Designing an antibody Fv against UPF0235 protein FPZ52_09515 from Paracoccaceae

Target: MPLGEGMADPSEIRVRVTPNARQARIVAEADGGFRVYVTVPPEGGKANAAVIQLLSRHLGVPKSRIMLLRGAKSRDKLFGVSD

Starting Fv, numbered sequentially along each chain: VH: EVQLVQSGAEVKKPGASVKVSCKASGYNFTDYTLYWVRQAPGQGLEWIGEIDPYDGEANFNEKFKSRATLTVDTSTSTAYLELSSLRSEDTAVYYCARFAPRGYWGQGTLVTVSS VL: DIQMTQSPSSLSASVGDRVTITCKASQNVGNFLAWFQQKPGKAPKGLIYSASNLQSGVPSRFSGSGSGTDFTLTISSLQPEDFATYYCQQYYDTPFTFGQGTKVEIK

Backbone model:
Amino acid sequence: MPLGEGMADPSEIRVRVTPNARQARIVAEADGGFRVYVTVPPEGGKANAAVIQLLSRHLGVPKSRIMLLRGAKSRDKLFGVSD
Amino acid sequence: EVQLVQSGAEVKKPGASVKVSCKASGYNFTDYTLYWVRQAPGQGLEWIGEIDPYDGEANFNEKFKSRATLTVDTSTSTAYLELSSLRSEDTAVYYCARFAPRGYWGQGTLVTVSS
Amino acid sequence: DIQMTQSPSSLSASVGDRVTITCKASQNVGNFLAWFQQKPGKAPKGLIYSASNLQSGVPSRFSGSGSGTDFTLTISSLQPEDFATYYCQQYYDTPFTFGQGTKVEIK
């Protein structure tokens, strides 16, 4: 199933992150990834935690099941959904 | 297709408890957060809380936290809301819903609390 | 808690009219805003998520716009089946909160 359109269980989620945004925003892209805007600075865990919360809100997947797989210090990140 | 089917109407006295069931079908039950919303007669919608069906972890609106319990039974794909110490202002239709992007709602369960 | 305020509380309109309902959040909710339709005696039905994304199966006469604190639901040409109450909901931060509703009556 395409990401963002009735996905029952997305296994990996590509994200391009914009930190220090004026407002939180999530935008699906044609390739199945997302652009995610967070209002927090890019420093370590804060930006990553904010992205996880927004993905959870958008996908309806509990945030405890979303984990960062790659790109901890990069604007291009890969998240996975456990189990 | 996705369906959420709730248990039937209940009439309760003040101080009692009620347990409403919500049986899910048409999707992988443990993949999505379920949440509960209520609507008093002639009033708007109020979010009660949410549950992760995979591990049973629940989060609540603070208004209900001391009186509400959310549980699931994954073997029957059924979620439960229990609300204790009922008062007349708890009279409402109680809905289960699957979280966005798709707004799938149960048909509602009327709970009437009267002396 | 983030409070959601809808305007108007009710309106009357004729079939074919353009109807606009607004929703204002007390805090910035980004684009984490949904719209629901509820007919008497029925459960709410999702119309729009992410402020502007139309739910599958919802007629194209429905549209949503806005971000941050100010949001609009538009029905471009009102139909008899659109008689209902409409709610906005923010799902940015818990507790998730709804507007008080807008009742749309057909003249």

All structures and binding effects here are computed predictions, not measurements.

1. The starting Fv is our first reference, and its light-chain T94, in CDR-L3, grazes target R57. Would T94Y be a step backward? Result: Yes, predicted binding worsens greatly. No reliable pose emerges, perhaps because the ring crowds the loop.

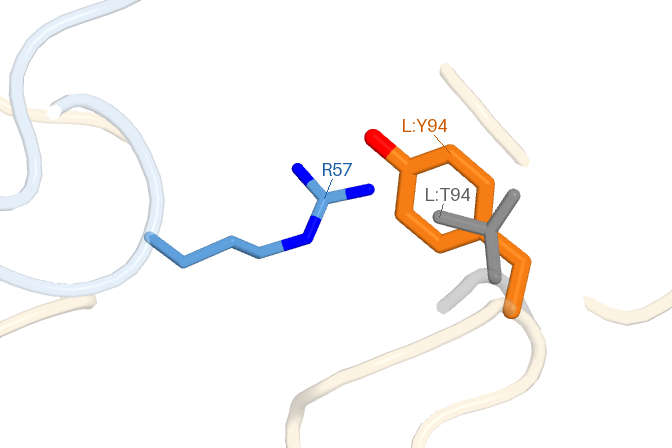
Light-chain T94Y near target R57, with the old side chain gray, the new one orange and target residues blue. The close-ups each come from a single predicted structure, whose polar contacts are dashed; the discussion ignores those that don't recur across predictions.

2. In CDR-L1, light-chain N28 brushes target R22 and Q23, while N31 hydrogen-bonds to the backbone of target A24 and I26 and lies against R25. Light-chain framework Y49 rests on target H58. Does N28G+N31H+Y49N hold the target more firmly than the reference? Result: No, far less firmly in the prediction. The pose is uncertain, and no single substitution can be blamed.

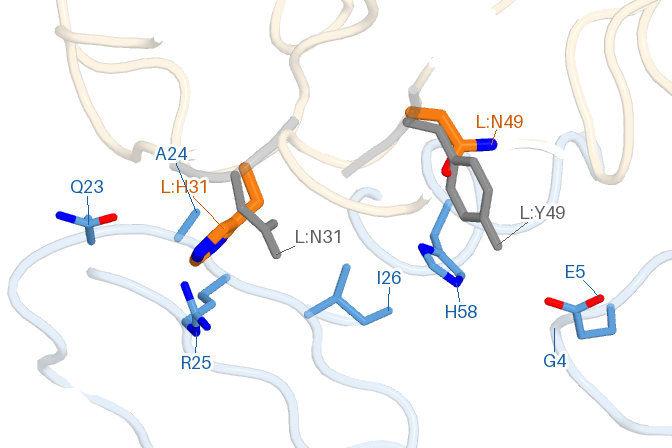
Light-chain N31H and Y49N, overlaid on the earlier pose, near target A24, R25, I26 and H58.

3. Return to light-chain T94, at the edge of target R57. In what direction, if any, would T94N move binding? Result: Sharply downward, as modelled, with no dependable pose. Since both tyrosine and asparagine fare badly, threonine's compact, branched shape may support the loop.

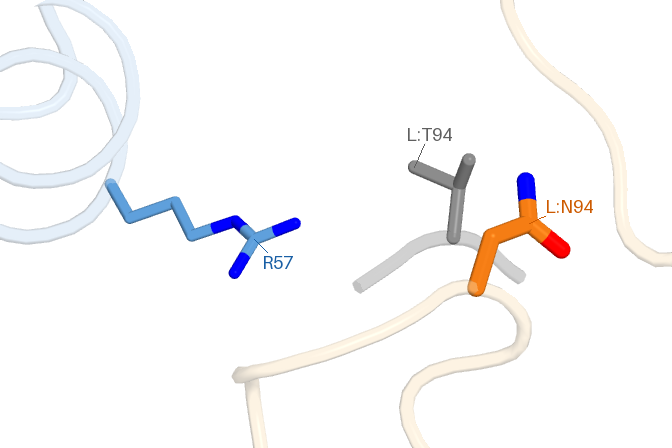
Light-chain T94N near target R57.

4. Light-chain Y91, in CDR-L3, presses against target R57. Is the Fv a worse binder after Y91Q? Result: No, it is predicted to bind far better, and becomes the reference. Glutamine only skims R57. Heavy-chain D31 now rests against target R65, while heavy-chain T30, heavy-chain Y54 and light-chain G68 lose contacts with target R65, D83 and Q23, respectively. These shifts do not clearly explain the gain; a slimmer side chain may ease crowding around R57.

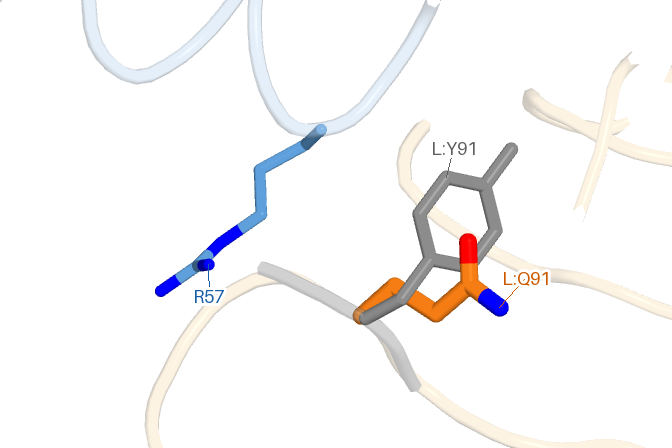
Light-chain Y91Q near target R57.

5. Light-chain N28 grazes target Q23, light-chain F32 nestles among target A24, R25, I26, L54 and R57, and light-chain S50, in CDR-L2, hydrogen-bonds to target H58. Would N28Y+F32Y+S50V disrupt binding? Result: Yes, severe disruption is predicted, and the pose is unresolved. Valine cannot make serine's side-chain hydrogen bond, but any of the substitutions could be responsible.

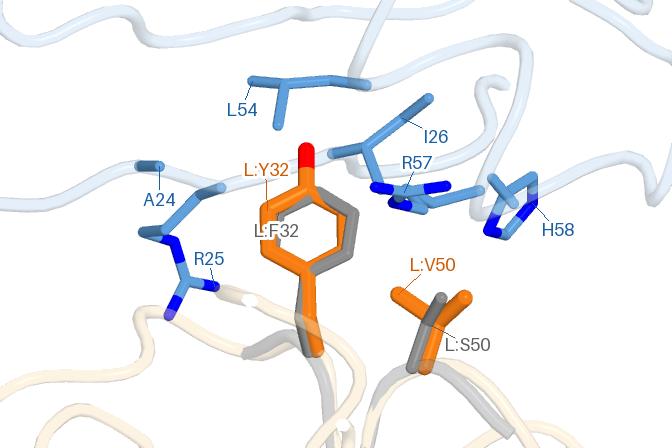
Light-chain F32Y and S50V, overlaid on the earlier pose, near target I26, L54, R57 and H58.

6. Light-chain G30, in CDR-L1, lightly touches target Q23 and A24. Does G30W give the target a stronger partner? Result: No, a much weaker one is predicted, without a trustworthy pose. This loop may need glycine's small size or backbone freedom to approach the target.

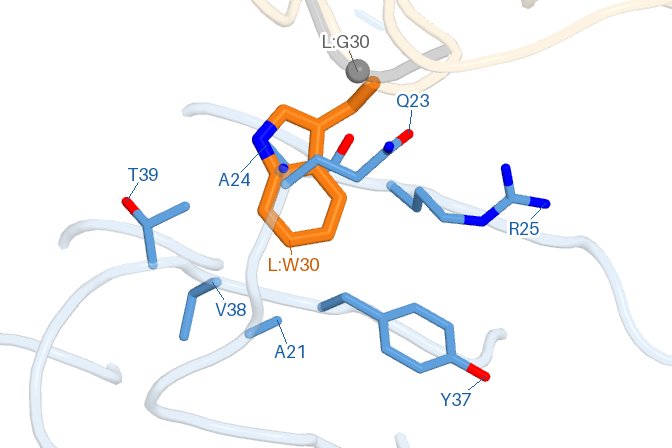
Light-chain G30W, overlaid on the earlier pose, near target Q23, A24 and Y37.

7. In CDR-H3, heavy-chain A100 skims target H58, L59 and G60, and P101 sits against target L3 and L59. Light-chain G30 borders target Q23 and A24. Would heavy-chain A100D+P101L with light-chain G30A be a step backward? Result: Yes, a large one in the model, with no settled pose. Added bulk or a buried charge could be at fault, though the effects cannot be separated.

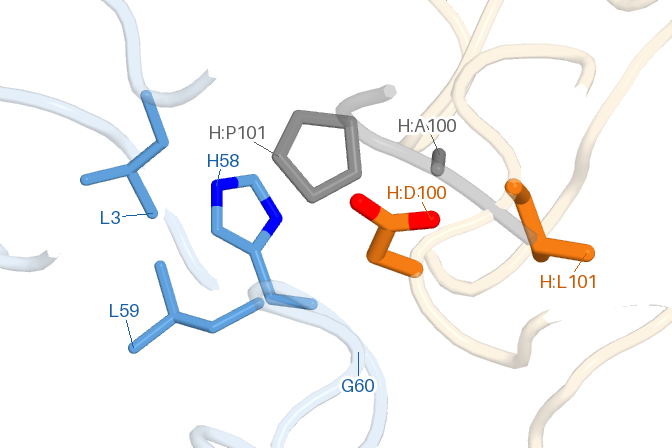
Heavy-chain A100D and P101L, overlaid on the earlier pose, near target L3, H58, L59 and G60.

8. In CDR-H1, heavy-chain Y32 hydrogen-bonds to target D9 and contacts V61, while T33 pairs backbone to backbone with target G60. Heavy-chain P101 meets target L3 and L59. Does Y32K+T33P+P101R hold the target more firmly? Result: No, the predicted hold is far weaker and the pose unreliable. Proline has no backbone NH to donate, and arginine is a poor match for leucines; either might contribute.

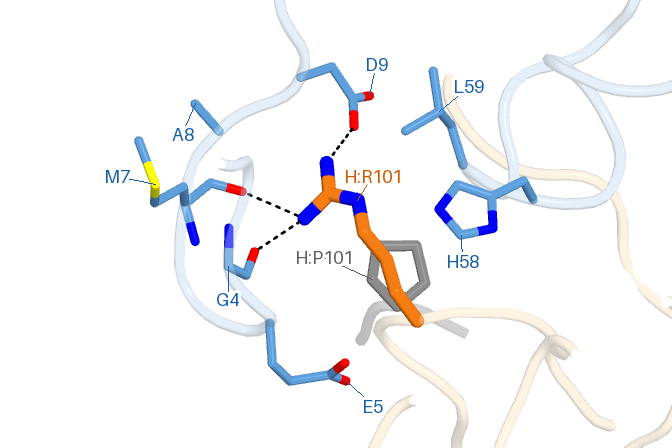
Heavy-chain P101R near target D9, H58 and L59.

9. Light-chain F96, in CDR-L3, lies against target R57. Which way, if any, would F96P move binding? Result: Steeply downward in the prediction, leaving no credible pose. Aromatic rings suit arginine's flat, charged end, and proline probably removes that support while constraining the loop.

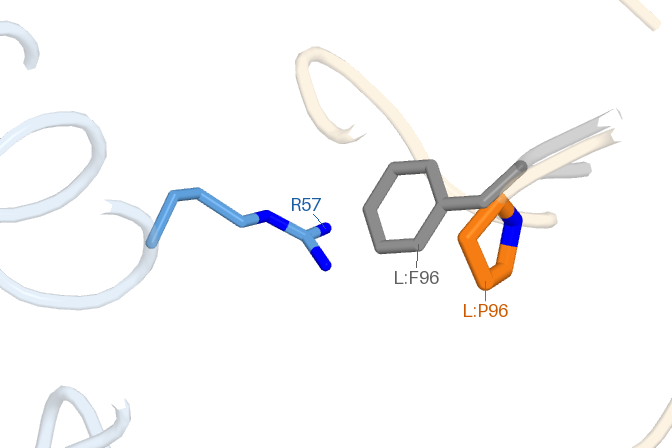
Light-chain F96P near target R57.

10. Light-chain F32, in CDR-L1, fills the space between target A24, R25, I26, L54 and R57. Is the Fv a worse binder after F32W? Result: Yes, it is expected to bind far worse. No clear pose forms, suggesting a site closely fitted to phenylalanine.

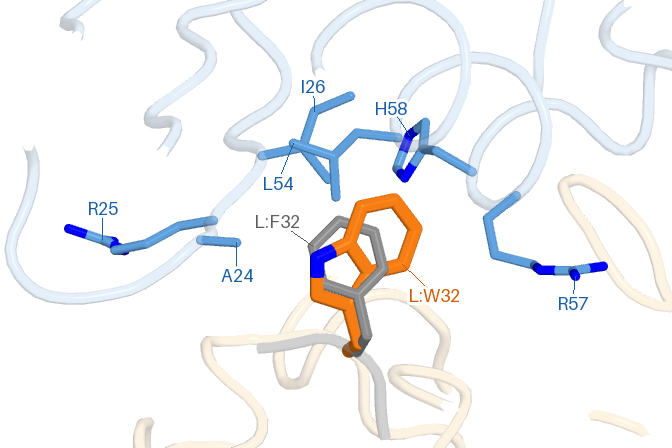
Light-chain F32W near target A24, R25, I26, L54 and R57.

11. Light-chain N28 just reaches target Q23. Would N28Q disrupt binding? Result: No, predicted binding looks about the same, and the reference keeps N28. The longer glutamine rests on Q23 and hydrogen-bonds to it, but such a peripheral bond may do little more than replace one to water.

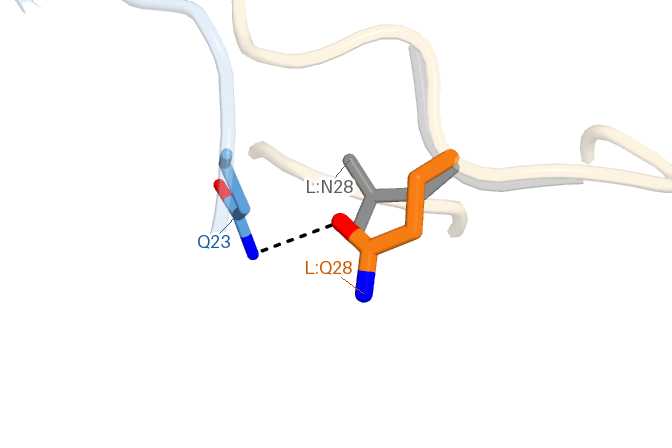
Light-chain N28Q near target Q23.

12. Light-chain N31 contacts target R25 and hydrogen-bonds to the backbone of A24 and I26. Does N31R give the target a stronger partner? Result: No, a far weaker one by prediction, with the pose in doubt. Asparagine's short amide probably fits this strand edge, whereas arginine brings length and a like charge beside R25.

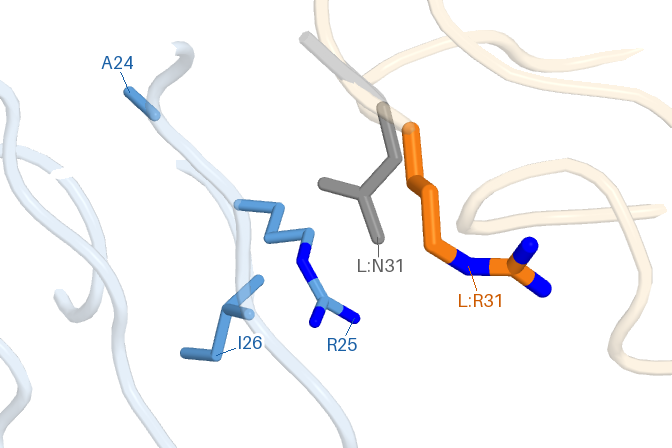
Light-chain N31R near target A24, R25 and I26.

13. Light-chain Y49 leans on target H58. Would Y49S be a step backward? Result: Yes, computed binding worsens considerably. Serine makes no lasting target contact, and heavy-chain P101 loses target L59. Heavy-chain Y32 gains target G60 and light-chain Y92 gains target L54, but these apparently cannot replace the ring against H58.

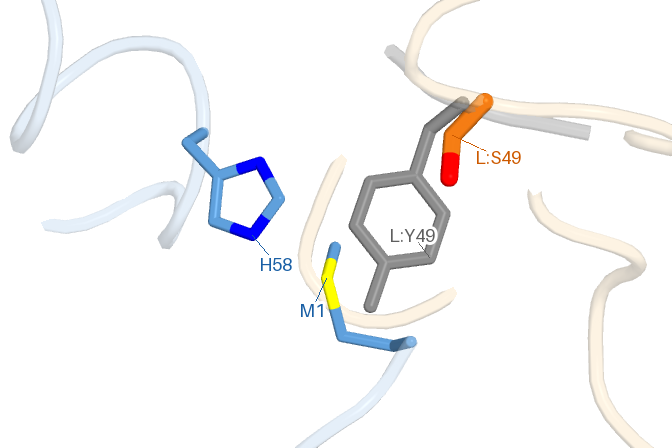
Light-chain Y49S near target M1 and H58.

14. Consider light-chain F32 again, among target A24, R25, I26, L54 and R57. Does F32Y alone hold the target more firmly? Result: No, much less firmly as modelled, with no reliable pose. Even an added hydroxyl seems too much for this largely nonpolar site. This substitution could by itself account for design 5.

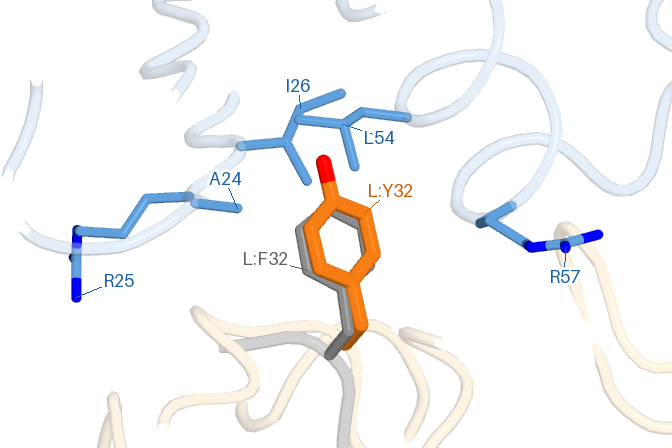
Light-chain F32Y, overlaid on the earlier pose, near target A24, R25, I26, L54 and R57.

15. Heavy-chain A100 brushes target H58 through G60, heavy-chain P101 meets target L3 and L59, and light-chain F32 sits by target I26 and L54. Where would heavy-chain A100F+P101Y with light-chain F32L move binding? Result: Far downward, by prediction, and the pose is undetermined. The rings may overfill the space at CDR-H3, or leucine may fit poorly where phenylalanine was.

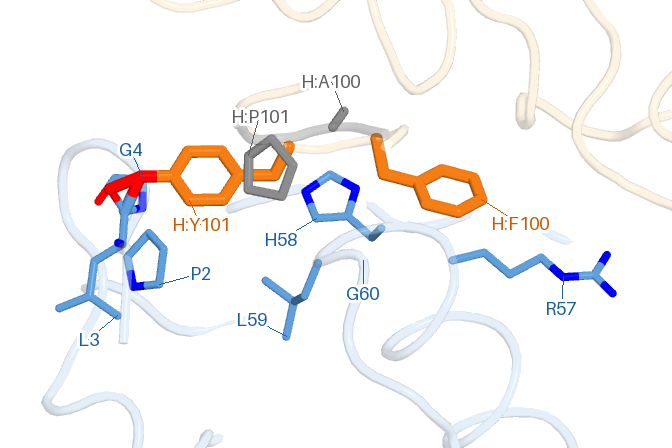
Heavy-chain A100F and P101Y near target L3, H58, L59 and G60.

16. Heavy-chain Y32 contacts target D9 and V61; heavy-chain D52, in CDR-H2, touches target P62 and hydrogen-bonds to S64; light-chain G30 grazes target Q23 and A24. Is the Fv a worse binder after heavy-chain Y32W+D52N with light-chain G30A? Result: Yes, far worse in the model, with no convincing pose. Losing the tyrosine hydroxyl near D9 is one possible cause among several.

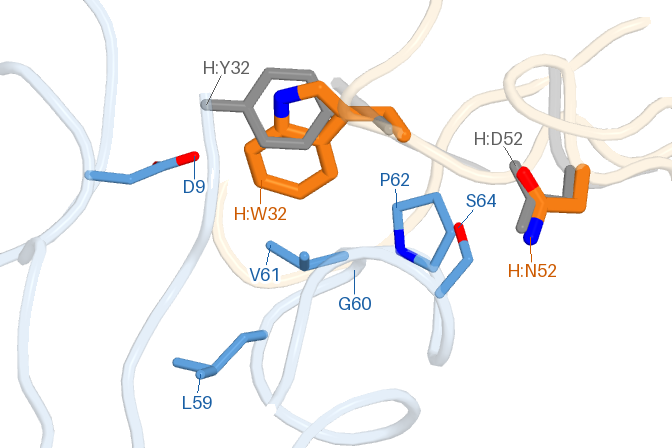
Heavy-chain Y32W and D52N, overlaid on the earlier pose, near target D9, V61, P62 and S64.

17. Heavy-chain D31, in CDR-H1, forms a salt bridge and a backbone hydrogen bond with target R65. Heavy-chain A100 skims target H58 through G60, and light-chain Q91 skims target R57. Would heavy-chain D31R+A100G with light-chain Q91N disrupt binding? Result: No, predicted binding improves, and this becomes the reference. Heavy-chain R31 trades R65 for a salt bridge with target D83, lies against D9 and V81, and hydrogen-bonds to the P10 backbone. Light-chain N91 gains hydrogen bonds with R57, while heavy-chain G100 keeps the same light contacts. Arginine plausibly suits the acidic patch, but the credit belongs to the set.

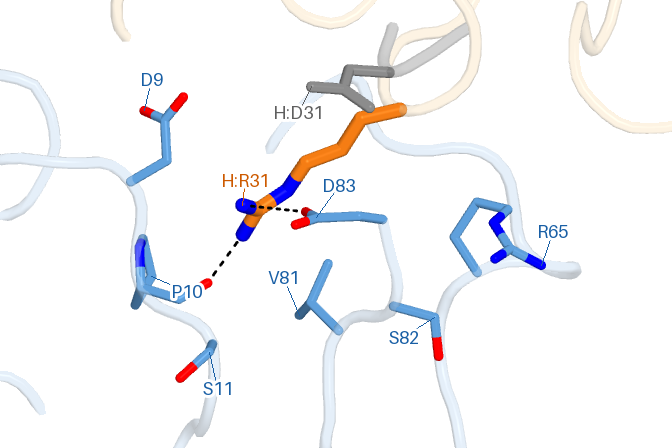
Heavy-chain D31R near target D9, P10, R65, V81 and D83.

18. Heavy-chain R31 pairs with target D83, Y32 hydrogen-bonds to target D9, and D52 to target S64. Does R31A+Y32L+D52M give the target a stronger partner? Result: No, a much weaker one is predicted, in a different pose. Heavy-chain A31 now grazes target R14 and D31, heavy-chain L32 grazes target E12 and L78, and heavy-chain M52 rests on target R14 and D76. Removing these polar groups together probably unmoors the original arrangement.

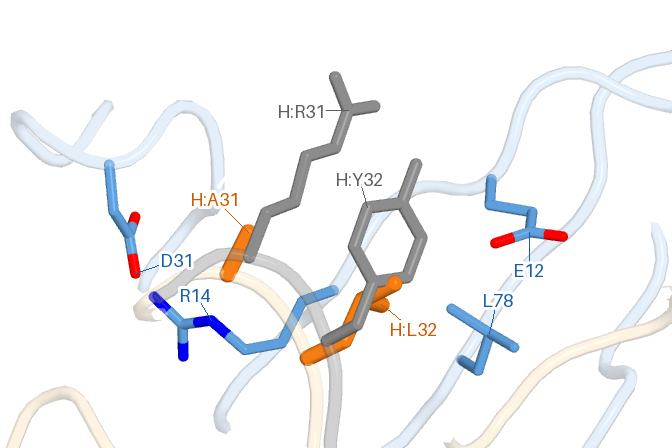
Heavy-chain R31A and Y32L near target E12, R14, D31 and L78, with the old binder overlaid on the new pose.

The best overall is design 17, which carries heavy-chain D31R+A100G and light-chain Y91N relative to the start. It is predicted to bind far better than the starting Fv, with a confidently modelled interface.

Final Fv: VH: EVQLVQSGAEVKKPGASVKVSCKASGYNFTRYTLYWVRQAPGQGLEWIGEIDPYDGEANFNEKFKSRATLTVDTSTSTAYLELSSLRSEDTAVYYCARFGPRGYWGQGTLVTVSS VL: DIQMTQSPSSLSASVGDRVTITCKASQNVGNFLAWFQQKPGKAPKGLIYSASNLQSGVPSRFSGSGSGTDFTLTISSLQPEDFATYYCQQNYDTPFTFGQGTKVEIK

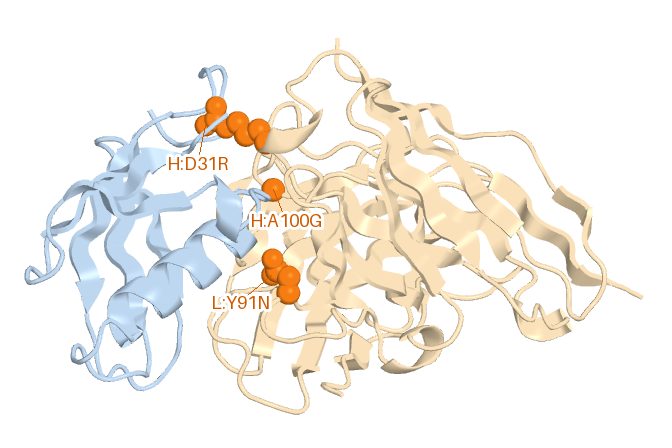
The final complex, with the target pale blue, the binder pale orange and side chains that differ from the start as orange spheres.

What does this target want? Around its R57 and H58, the predictions favor light-chain rings at F32, Y49 and F96, threonine at 94, and an amide in place of tyrosine at 91. Along target A24 to I26, they favor light-chain G30 and the short, hydrogen-bonding N31, while light-chain 28 accepts asparagine or glutamine.

On the heavy-chain side, the favored arrangement has R31 between target D9 and D83, Y32 bonding to D9, the T33 backbone paired with G60, D52 bonding to S64, and compact G100 and P101 beside L59. These positions were only changed in combination, so their individual importance is less certain.

The predictions argue against enlarging light-chain G30, N31 or F32, replacing light-chain T94, removing the rings at light-chain 49 and 96, or stripping polar groups from heavy-chain 31, 32 and 52 together.